Refining a minibinder against a SiaC family protein

The target was a SiaC family regulatory phosphoprotein domain-containing protein from Bacteroidia, and the sequence used may represent just one domain of it.

Target sequence: MEALKILANESNPAVYFDCKHERFEIRGNSMPENARAFYEPIIAWLDNYADDPCPKTEMIFQMNLLNTSSTKLFIDIFKKINKIVDTGNSEVNVIWYYNYGDDDIWEVGVEFKDFCKSSFELIPIND

The starting binder had 86 residues: MDVKGFTAEDLALFIRLLVLKVPKEAQKDMNKLLKEIAKAQKKLGKKKLPKRVQKRYLKRAAKIMKKHGVDSEQISQLEEVLLAAN

Structure prediction before any mutation:
């Protein structure tokens, strides 16, 4: 399965999903003008990945900002992560980074931890 | 991904995430809305909410946000989610 690579900009996060190198990450700001259009290929990639996943999937989130429309699409992303867990064919772990003292990103991570079926680590970044 | 709507669980999660971004006065009204969604979740289990019901809950969330002076950009984003539920 080909890797998914999206470069970050001011409005959109970087996305790098690569089974071969065991790297699955979304990092940066998420305030796309069209959240559905930005996230649709990401969700489709995860949907296809669930059919034949790698033995280990460590999904890393390091968000600086997540607007309301992106939050809806993150629910859809975590539903696909839960689908991957349900296959039983991949050991799934989520790592959710948050900047120390950033309660907003931390609280979002807490809510997704409760929703996600995989192991899920909330990790502070000290800067 | 062909599913455009919310289950009751998905909608409850979305509303809980909105609660994080609104003033405390709006949080009381949002929590009442969450209690209603929880009752619907018990009745429906894993079934999806009818589109009319989803729209009603999202419109109530938007009305609560407007009542309490929530930023218009955030309300606009919620309305974008509401339009996508069609």
């Amino acid at each position: 399965m080909e890797a998914l690579k999206i470069l970050a900009n001011e409005s959109n996060p970087a996305v790098y999903f690569d089974c071969k190198h065991e790297r699955f990450e979304i990092r940066g700001n998420s305030m796309p003008e069209n959240a559905r259009a930005f996230y649709e290929p990401i969700i489709a990639w995860l949907d296809n990945y669930a059919d034949d996943p790698c033995p280990k999937t460590e999904m890393i989130f390091q968000m600086n900002l997540l607007n309301t429309s992106s939050t809806k699409l993150f629910i859809d992303i975590f539903k696909k992560i839960n689908k991957i867990v349900d296959t039983g064919n991949s050991e799934v772990n989520v790592i959710w980074y948050y900047n120390y003292g950033d309660d907003d990103i931390w609280e979002v991570g807490v809510e997704f931890k409760d929703f996600c079926k995989s192991s899920f680590e909330l990790i502070p970044i000290n800067d | 991904m062909d599913v455009k709507g919310f289950t009751a669980e998905d909608l409850a999660l979305f509303i809980r995430l909105l609660v994080l971004k609104v003033p405390k006065e709006a949080q009381k009204d949002m929590n009442k809305l969450l209690k209603e969604i929880a009752k619907a979740q018990k009745k429906l289990g894993k079934k999806k909410l009818p589109k009319r019901v989803q729209k009603r809950y999202l419109k109530r969330a938007a009305k609560i946000m407007k009542k309490h002076g929530v930023d218009s950009e955030q309300i606009s984003q919620l309305e974008e989610v509401l339009l996508a539920a069609n």

The target's site was mostly helical. It included a nonpolar surface formed by Ile75, Val108, Phe112 and Phe115, the polar stretch of Asn67, Thr68 and Ser69, and the charged residues Lys72, Lys79, Glu107 and Glu111. The binder met it chiefly with its first and fourth helices and its N-terminal loop. All structures and binding effects described here were predicted by computer, and none was measured in a laboratory.

The first variant put leucine in place of Val3 and glutamate in place of Asp10, and by the model it was more likely to bind than the start. Val3 had made no steady contact, whereas leucine lay against target Glu40, Ile43 and Asp76, and its backbone hydrogen-bonded to target Lys72. Glutamate, one carbon longer than aspartate, kept the contact with target Ile75 and the salt bridge to Lys79 while also reaching Phe115. Either edit could have helped, and both were carried forward.

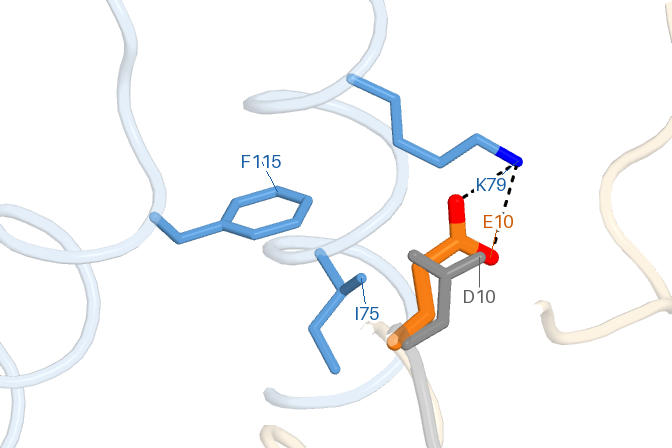
Glutamate (orange) in place of Asp10 (gray), with target Ile75, Lys79 and Phe115 in blue. Throughout, dashed lines are the polar contacts of just the one model drawn; the text goes by what most predictions agree on, which may be fewer bonds.

With tyrosine in place of both Phe14 and Leu20, the predicted chance of binding was about that of the best design so far. Tyr14 stayed against target Lys72 and Ile75 and hydrogen-bonded to the backbone of Thr68. Tyr20 gained a hydrogen bond to target Glu111 but left Val108. The new bonds may only have repaid the cost of taking hydroxyl groups out of water. Neither edit was kept.

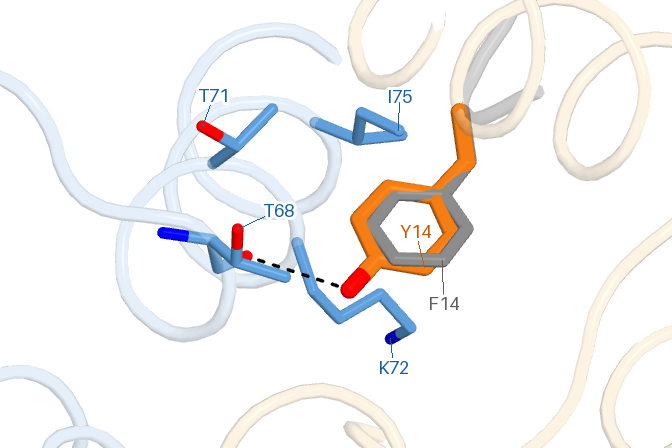
Tyrosine in place of Phe14, with target Thr68, Thr71, Lys72 and Ile75.

Methionine in place of Lys48 and Gln74, valine in place of Ala62 and isoleucine in place of Val81 made the binder more likely to bind, by the model. Lys48 had sat near target Lys79, so removing its positive charge plausibly relieved a repulsion. Ile81 offered a slightly larger nonpolar side chain to target Lys72, which valine had also touched. Position 62 remained off the interface, and position 74 still only grazed target Thr68. All four edits were carried forward, their separate effects unknown.

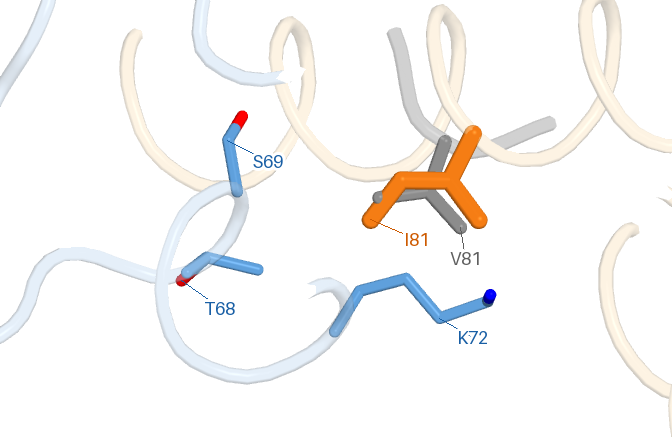
Isoleucine in place of Val81, with target Thr68, Ser69 and Lys72.

A variant with isoleucine in place of Glu10 and tyrosine in place of Gln77 was less likely to bind in the model, and was set aside. Ile10 touched the same target residues as glutamate but could form no salt bridge with Lys79. Gln77 had hydrogen-bonded to the target's backbone at Thr68 and Ser69, and the tyrosine ring rested there without those bonds. Nonpolar contact apparently could not make up for the lost polar pairings.

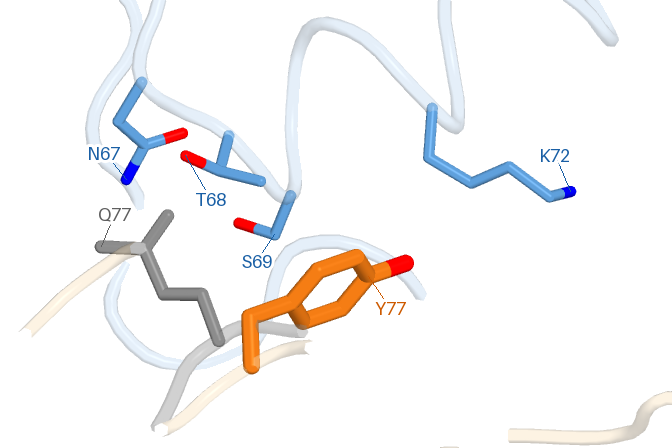
Tyrosine in place of Gln77, with target Asn67, Thr68, Ser69 and Lys72.

Next came histidine in place of Leu3, alanine in place of Phe6, leucine in place of Glu9 and tryptophan in place of Leu17. The model judged binding far less likely and could not place this binder reliably, so the edits were dropped. Leu17 had nestled among target Thr71, Ile75, Val108, Glu111 and Phe112, where tryptophan may have been too bulky. Alanine also removed the ring that had rested on target Lys72.

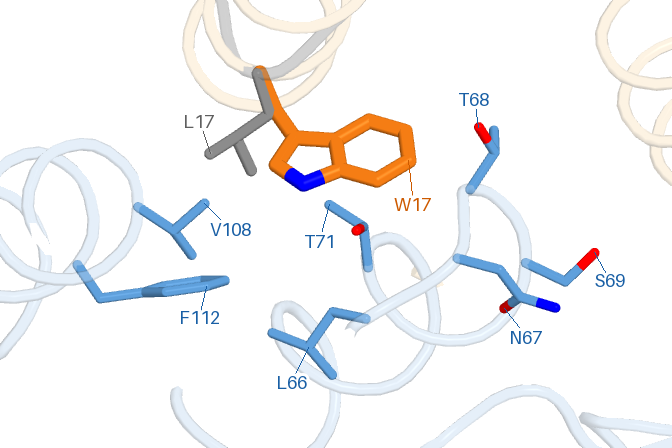
Tryptophan in place of Leu17, overlaid on the earlier design's pose, with target Thr71, Val108 and Phe112.

Arginine in place of Met1, together with valine in place of Ala85, gave a design more likely to bind by the model, and it became the best design so far. Methionine had lain on target Glu40 and Ile43, while arginine only brushed Arg36 and Glu40. Position 85 had no steady contact before or after. Elsewhere, the backbone of binder Lys4 gained a hydrogen bond to target Lys72, and binder Phe14 reached target Thr71. The edited residues' own contacts did not explain the gain.

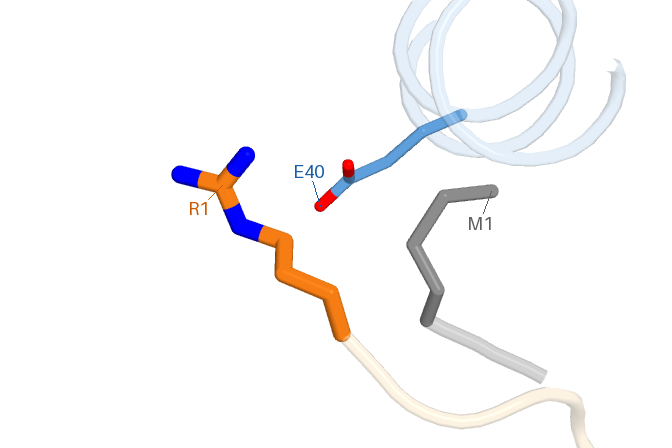
Arginine in place of Met1 beside target Glu40, with the old binder overlaid on the new pose.

The model rated binding far less likely with lysine in place of Leu3, alanine in place of Leu18, asparagine in place of Gln77 and tryptophan in place of Leu78. Asparagine retained glutamine's amide on a shorter chain, and the hydrogen bonds to the backbone of target Thr68 and Ser69 disappeared, suggesting that reach mattered. Lys3 gave up leucine's contact with target Arg36, Ala18 lost a faint touch on Thr68, and Trp78 added little. Binder Phe14 also lost target Thr68 and Thr71. The variant was discarded.

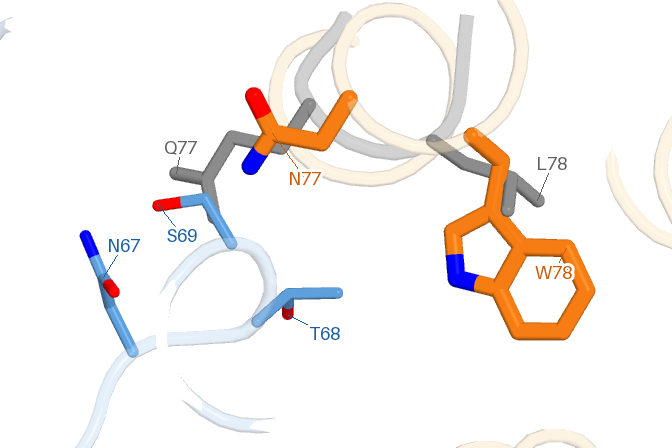
Asparagine in place of Gln77 and tryptophan in place of Leu78, with target Asn67, Thr68 and Ser69.

Glutamine in place of Lys4, phenylalanine in place of Leu17, asparagine in place of Met74 and tyrosine in place of Ala84 left the binder less likely to bind, by the model. Several contacts were new: Phe17 reached target Ile75, Asn74 hydrogen-bonded to Thr68, and Tyr84 leaned on Arg36. However, position 4 lost its backbone bond to target Lys72, and binder Phe14 and Leu20 lost target Thr71 and Val108, respectively. The larger side chain at 17 may have displaced its neighbors. These edits were not retained.

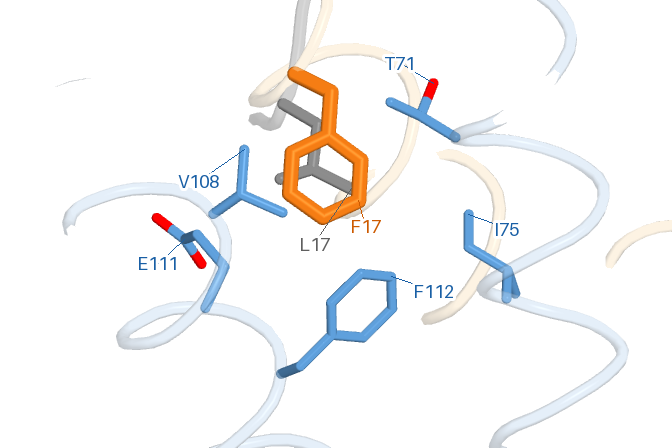
Phenylalanine in place of Leu17, with target Thr71, Ile75, Val108, Glu111 and Phe112.

Another variant had methionine in place of Arg1, valine in place of Ile15, isoleucine in place of Val22 and arginine in place of Lys47. It was about as likely to bind, by the model, so the best design so far stood. Met1 settled against target Glu40, Ile43 and Ala44, though binder Lys4 lost its bond to target Lys72. The other three edits were conservative and lay off the interface.

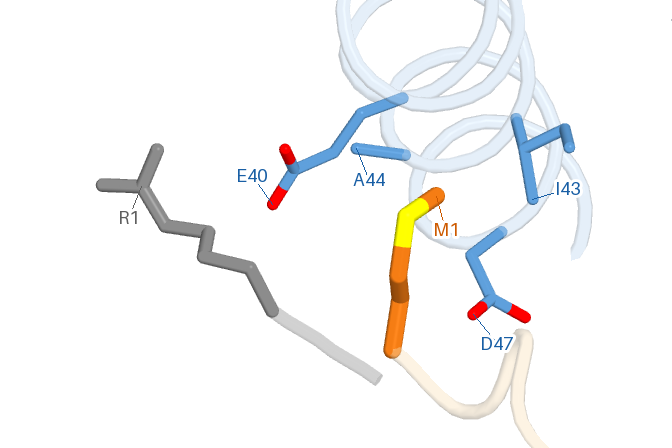
Methionine in place of Arg1 near target Glu40, Ile43 and Ala44, with the old binder overlaid on the new pose.

Tyrosine in place of both Phe6 and Glu10 lowered the predicted likelihood of binding, and the pair was rejected. Both tyrosines hydrogen-bonded to target Lys72, and Tyr10 also bonded to Asp76. In exchange, position 10 lost its salt bridge to target Lys79 and its contact with Phe115. As with isoleucine there, giving up the charge pair was a plausible cost.

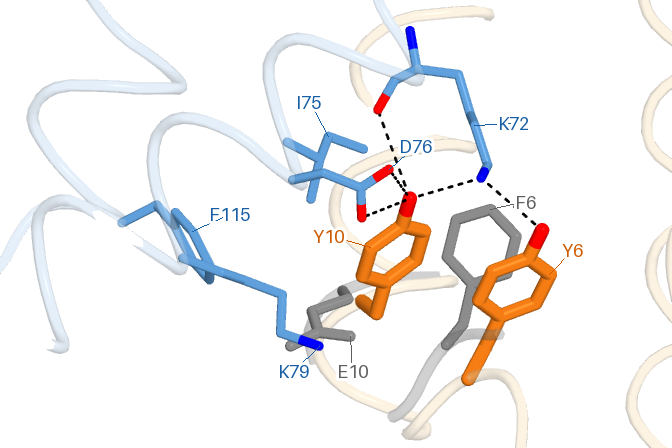
Tyrosine in place of Glu10 and Phe6, with target Lys72, Asp76, Lys79 and Phe115.

With aspartate in place of Glu10, phenylalanine in place of Leu18, serine in place of Leu20 and glutamine in place of Glu80, binding was far less likely by the model. No dependable pose emerged, and nothing was kept. Aspartate had formed the salt bridge in the starting design, so it seemed unlikely to be the whole cause. Serine probably sacrificed leucine's packing against target Glu107 and Val108, while binder positions 18 and 80 had been only marginally involved.

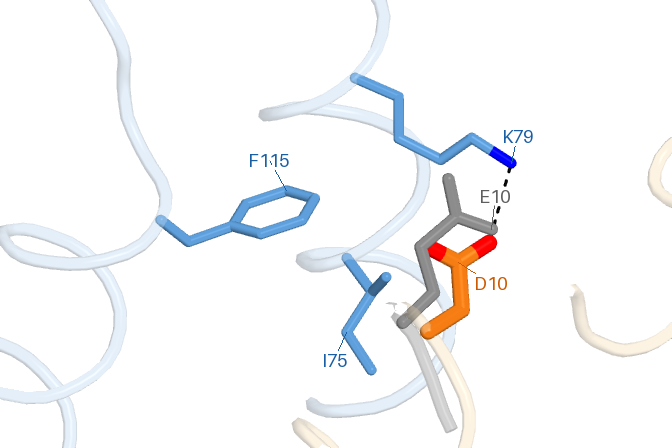
Aspartate in place of Glu10, with target Ile75, Lys79 and Phe115.

Isoleucine in place of Arg1, asparagine in place of Phe6 and Leu17, and glutamine in place of Glu10 made predicted binding far less likely. The binder's position was again uncertain, and the variant was dropped. Asn17 would have brought a polar amide against target Val108 and Phe112, which offered no side-chain hydrogen bonds. The ring at position 6 and the charge at position 10 were gone as well, so several losses may have combined.

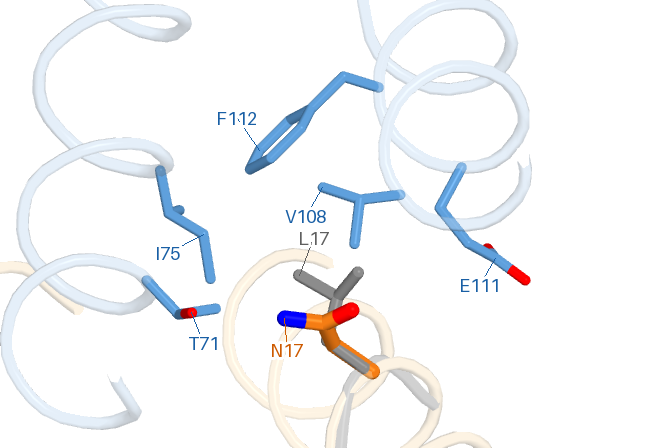
Asparagine in place of Leu17, overlaid on the earlier design's pose, with target Ile75, Val108 and Phe112.

The modelled chance of binding was essentially unchanged by methionine in place of Arg1 and glutamate in place of Met74. Met1 again lay on target Glu40 and Ile43, and Glu74 hydrogen-bonded to both the side chain and the backbone of target Thr68. These added contacts brought no net benefit, and the edits were not adopted. Two variants had now restored Met1 with little effect, suggesting that arginine was dispensable.

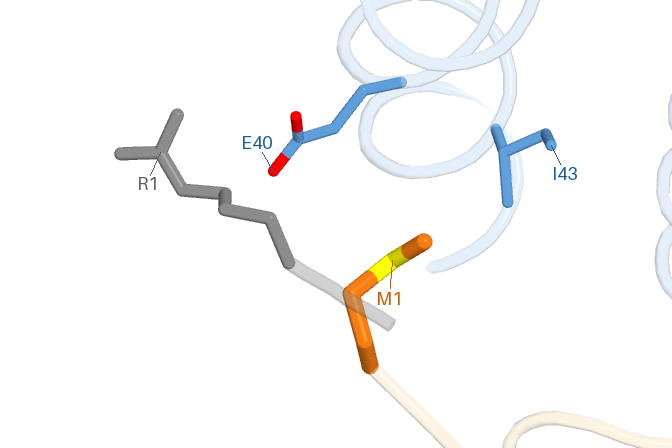
Methionine in place of Arg1 near target Glu40 and Ile43, with the old binder overlaid on the new pose.

A binder with glutamine in place of Phe6 and glutamate in place of Arg16 was far less likely to bind, by the model. It had no reliable pose and was discarded. Arg16 had formed a salt bridge with target Glu111, so glutamate would have set like charges side by side. Yet every variant lacking an aromatic ring at position 6 had also failed to settle on the target, and the blame could not be divided.

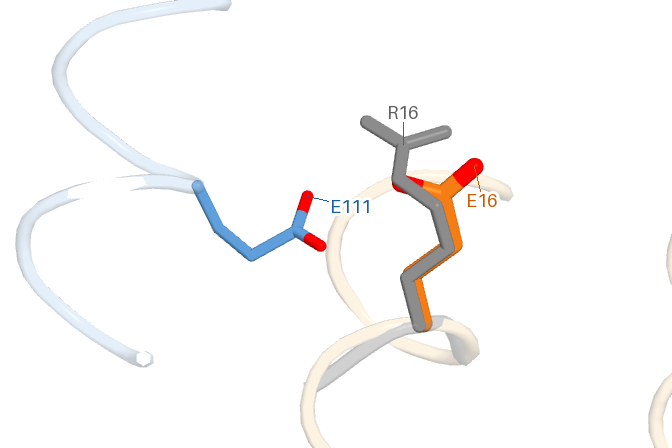
Glutamate in place of Arg16, overlaid on the earlier design's pose, with target Glu111.

The predicted likelihood of binding fell sharply with methionine in place of Glu9, serine in place of Leu18, asparagine in place of Leu20 and arginine in place of Ala84. Asn20 hydrogen-bonded to target Glu107 but lost Val108. Met9 still touched target Phe115, Ser18 still grazed Thr68, and Arg84 made no steady contact. These modest changes did not fully explain the drop, although replacing two leucines with small polar residues may have weakened the binder's first helix. None was carried forward.

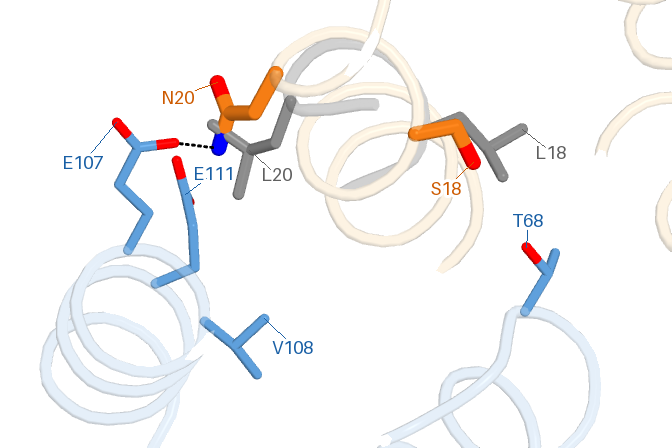
Asparagine in place of Leu20 and serine in place of Leu18, with target Thr68, Glu107 and Val108.

Isoleucine in place of Glu9 and asparagine in place of Ile81 produced a variant far less likely to bind in the model, and it was set aside. Both positions kept their target partners, Phe115 and Lys72 respectively. However, binder Phe14 lost target Thr68 and Thr71, and binder Lys4 lost its bond to target Lys72. A polar residue at 81 may have disturbed the nearby packing, though the edit at 9 could also have contributed.

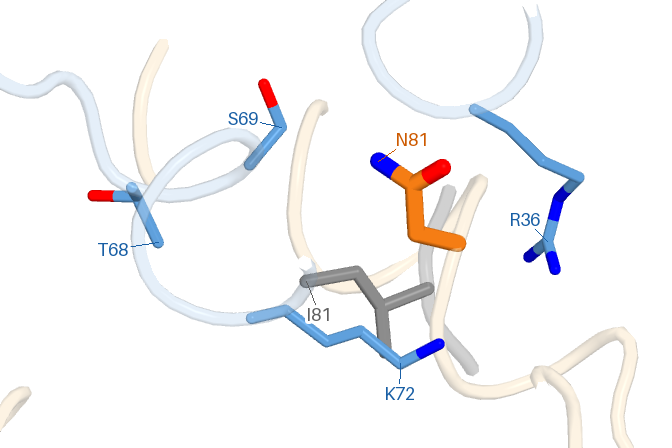
Asparagine in place of Ile81, with target Arg36, Thr68, Ser69 and Lys72.

With methionine in place of Leu13 and tyrosine in place of Ile81, the model found binding far less likely, and neither edit was kept. Met13 retained target Glu111, Phe112 and Phe115 but lost Ile75, and binder Glu9 slipped off target Phe115. Tyr81 still touched target Lys72. Branched leucine may have filled its hollow better than methionine, or the tyrosine may have been too large.

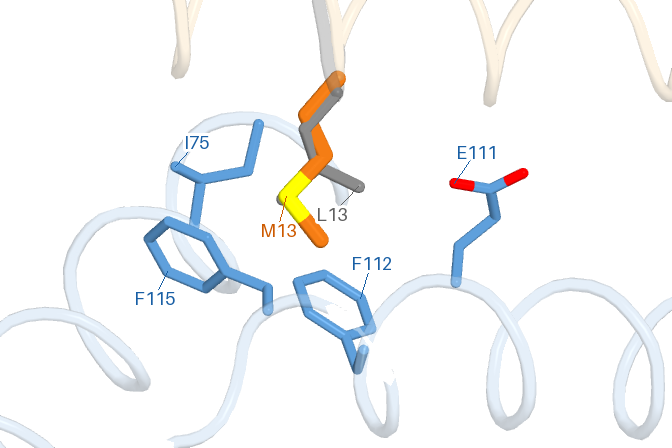
Methionine in place of Leu13, with target Ile75, Glu111, Phe112 and Phe115.

The best design overall carried Arg1, Leu3, Glu10, Met48, Val62, Met74, Ile81 and Val85. By the model, it was far more likely to bind than the starting design, and its interface was predicted with confidence.

Final sequence: RDLKGFTAEELALFIRLLVLKVPKEAQKDMNKLLKEIAKAQKKLGKKMLPKRVQKRYLKRAVKIMKKHGVDSEMISQLEEILLAVN

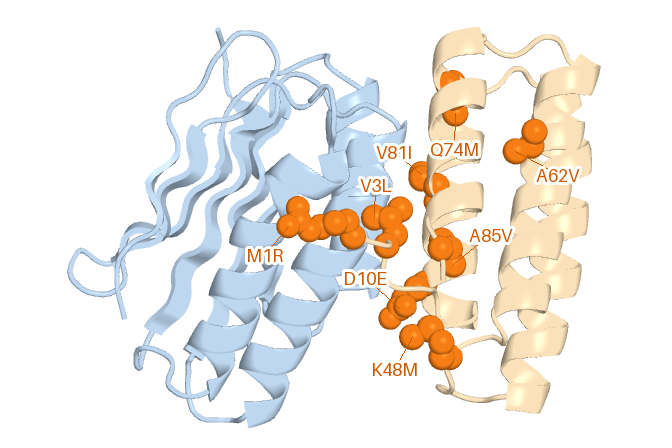
The final complex, with the target in pale blue, the binder in pale orange and side chains that differ from the start as orange spheres.

Because edits always came in groups, the preferences of single positions remained inferences. The predictions favored a nonpolar face on the binder's first helix, with Leu13, Leu17 and Leu20 covering target Ile75, Val108, Phe112 and Phe115, and Phe14 lying against target Thr68, Thr71, Lys72 and Ile75. They also favored an aromatic ring at binder position 6 and a compact aliphatic residue at 81, both against target Lys72. Around this core, they favored binder Glu10 paired with target Lys79, binder Arg16 paired with target Glu111, and a glutamine at 77 long enough to reach the target's backbone at Thr68 and Ser69.

The predictions went against variants with aromatic or polar residues at binder position 17, small polar residues at 20, nonpolar replacements for Glu9, or the loss of either salt bridge. A positive charge near target Lys79 also seemed best avoided. Extra hydrogen bonds at the rim brought no predicted advantage and did not rescue variants that gave up established packing or charge pairs.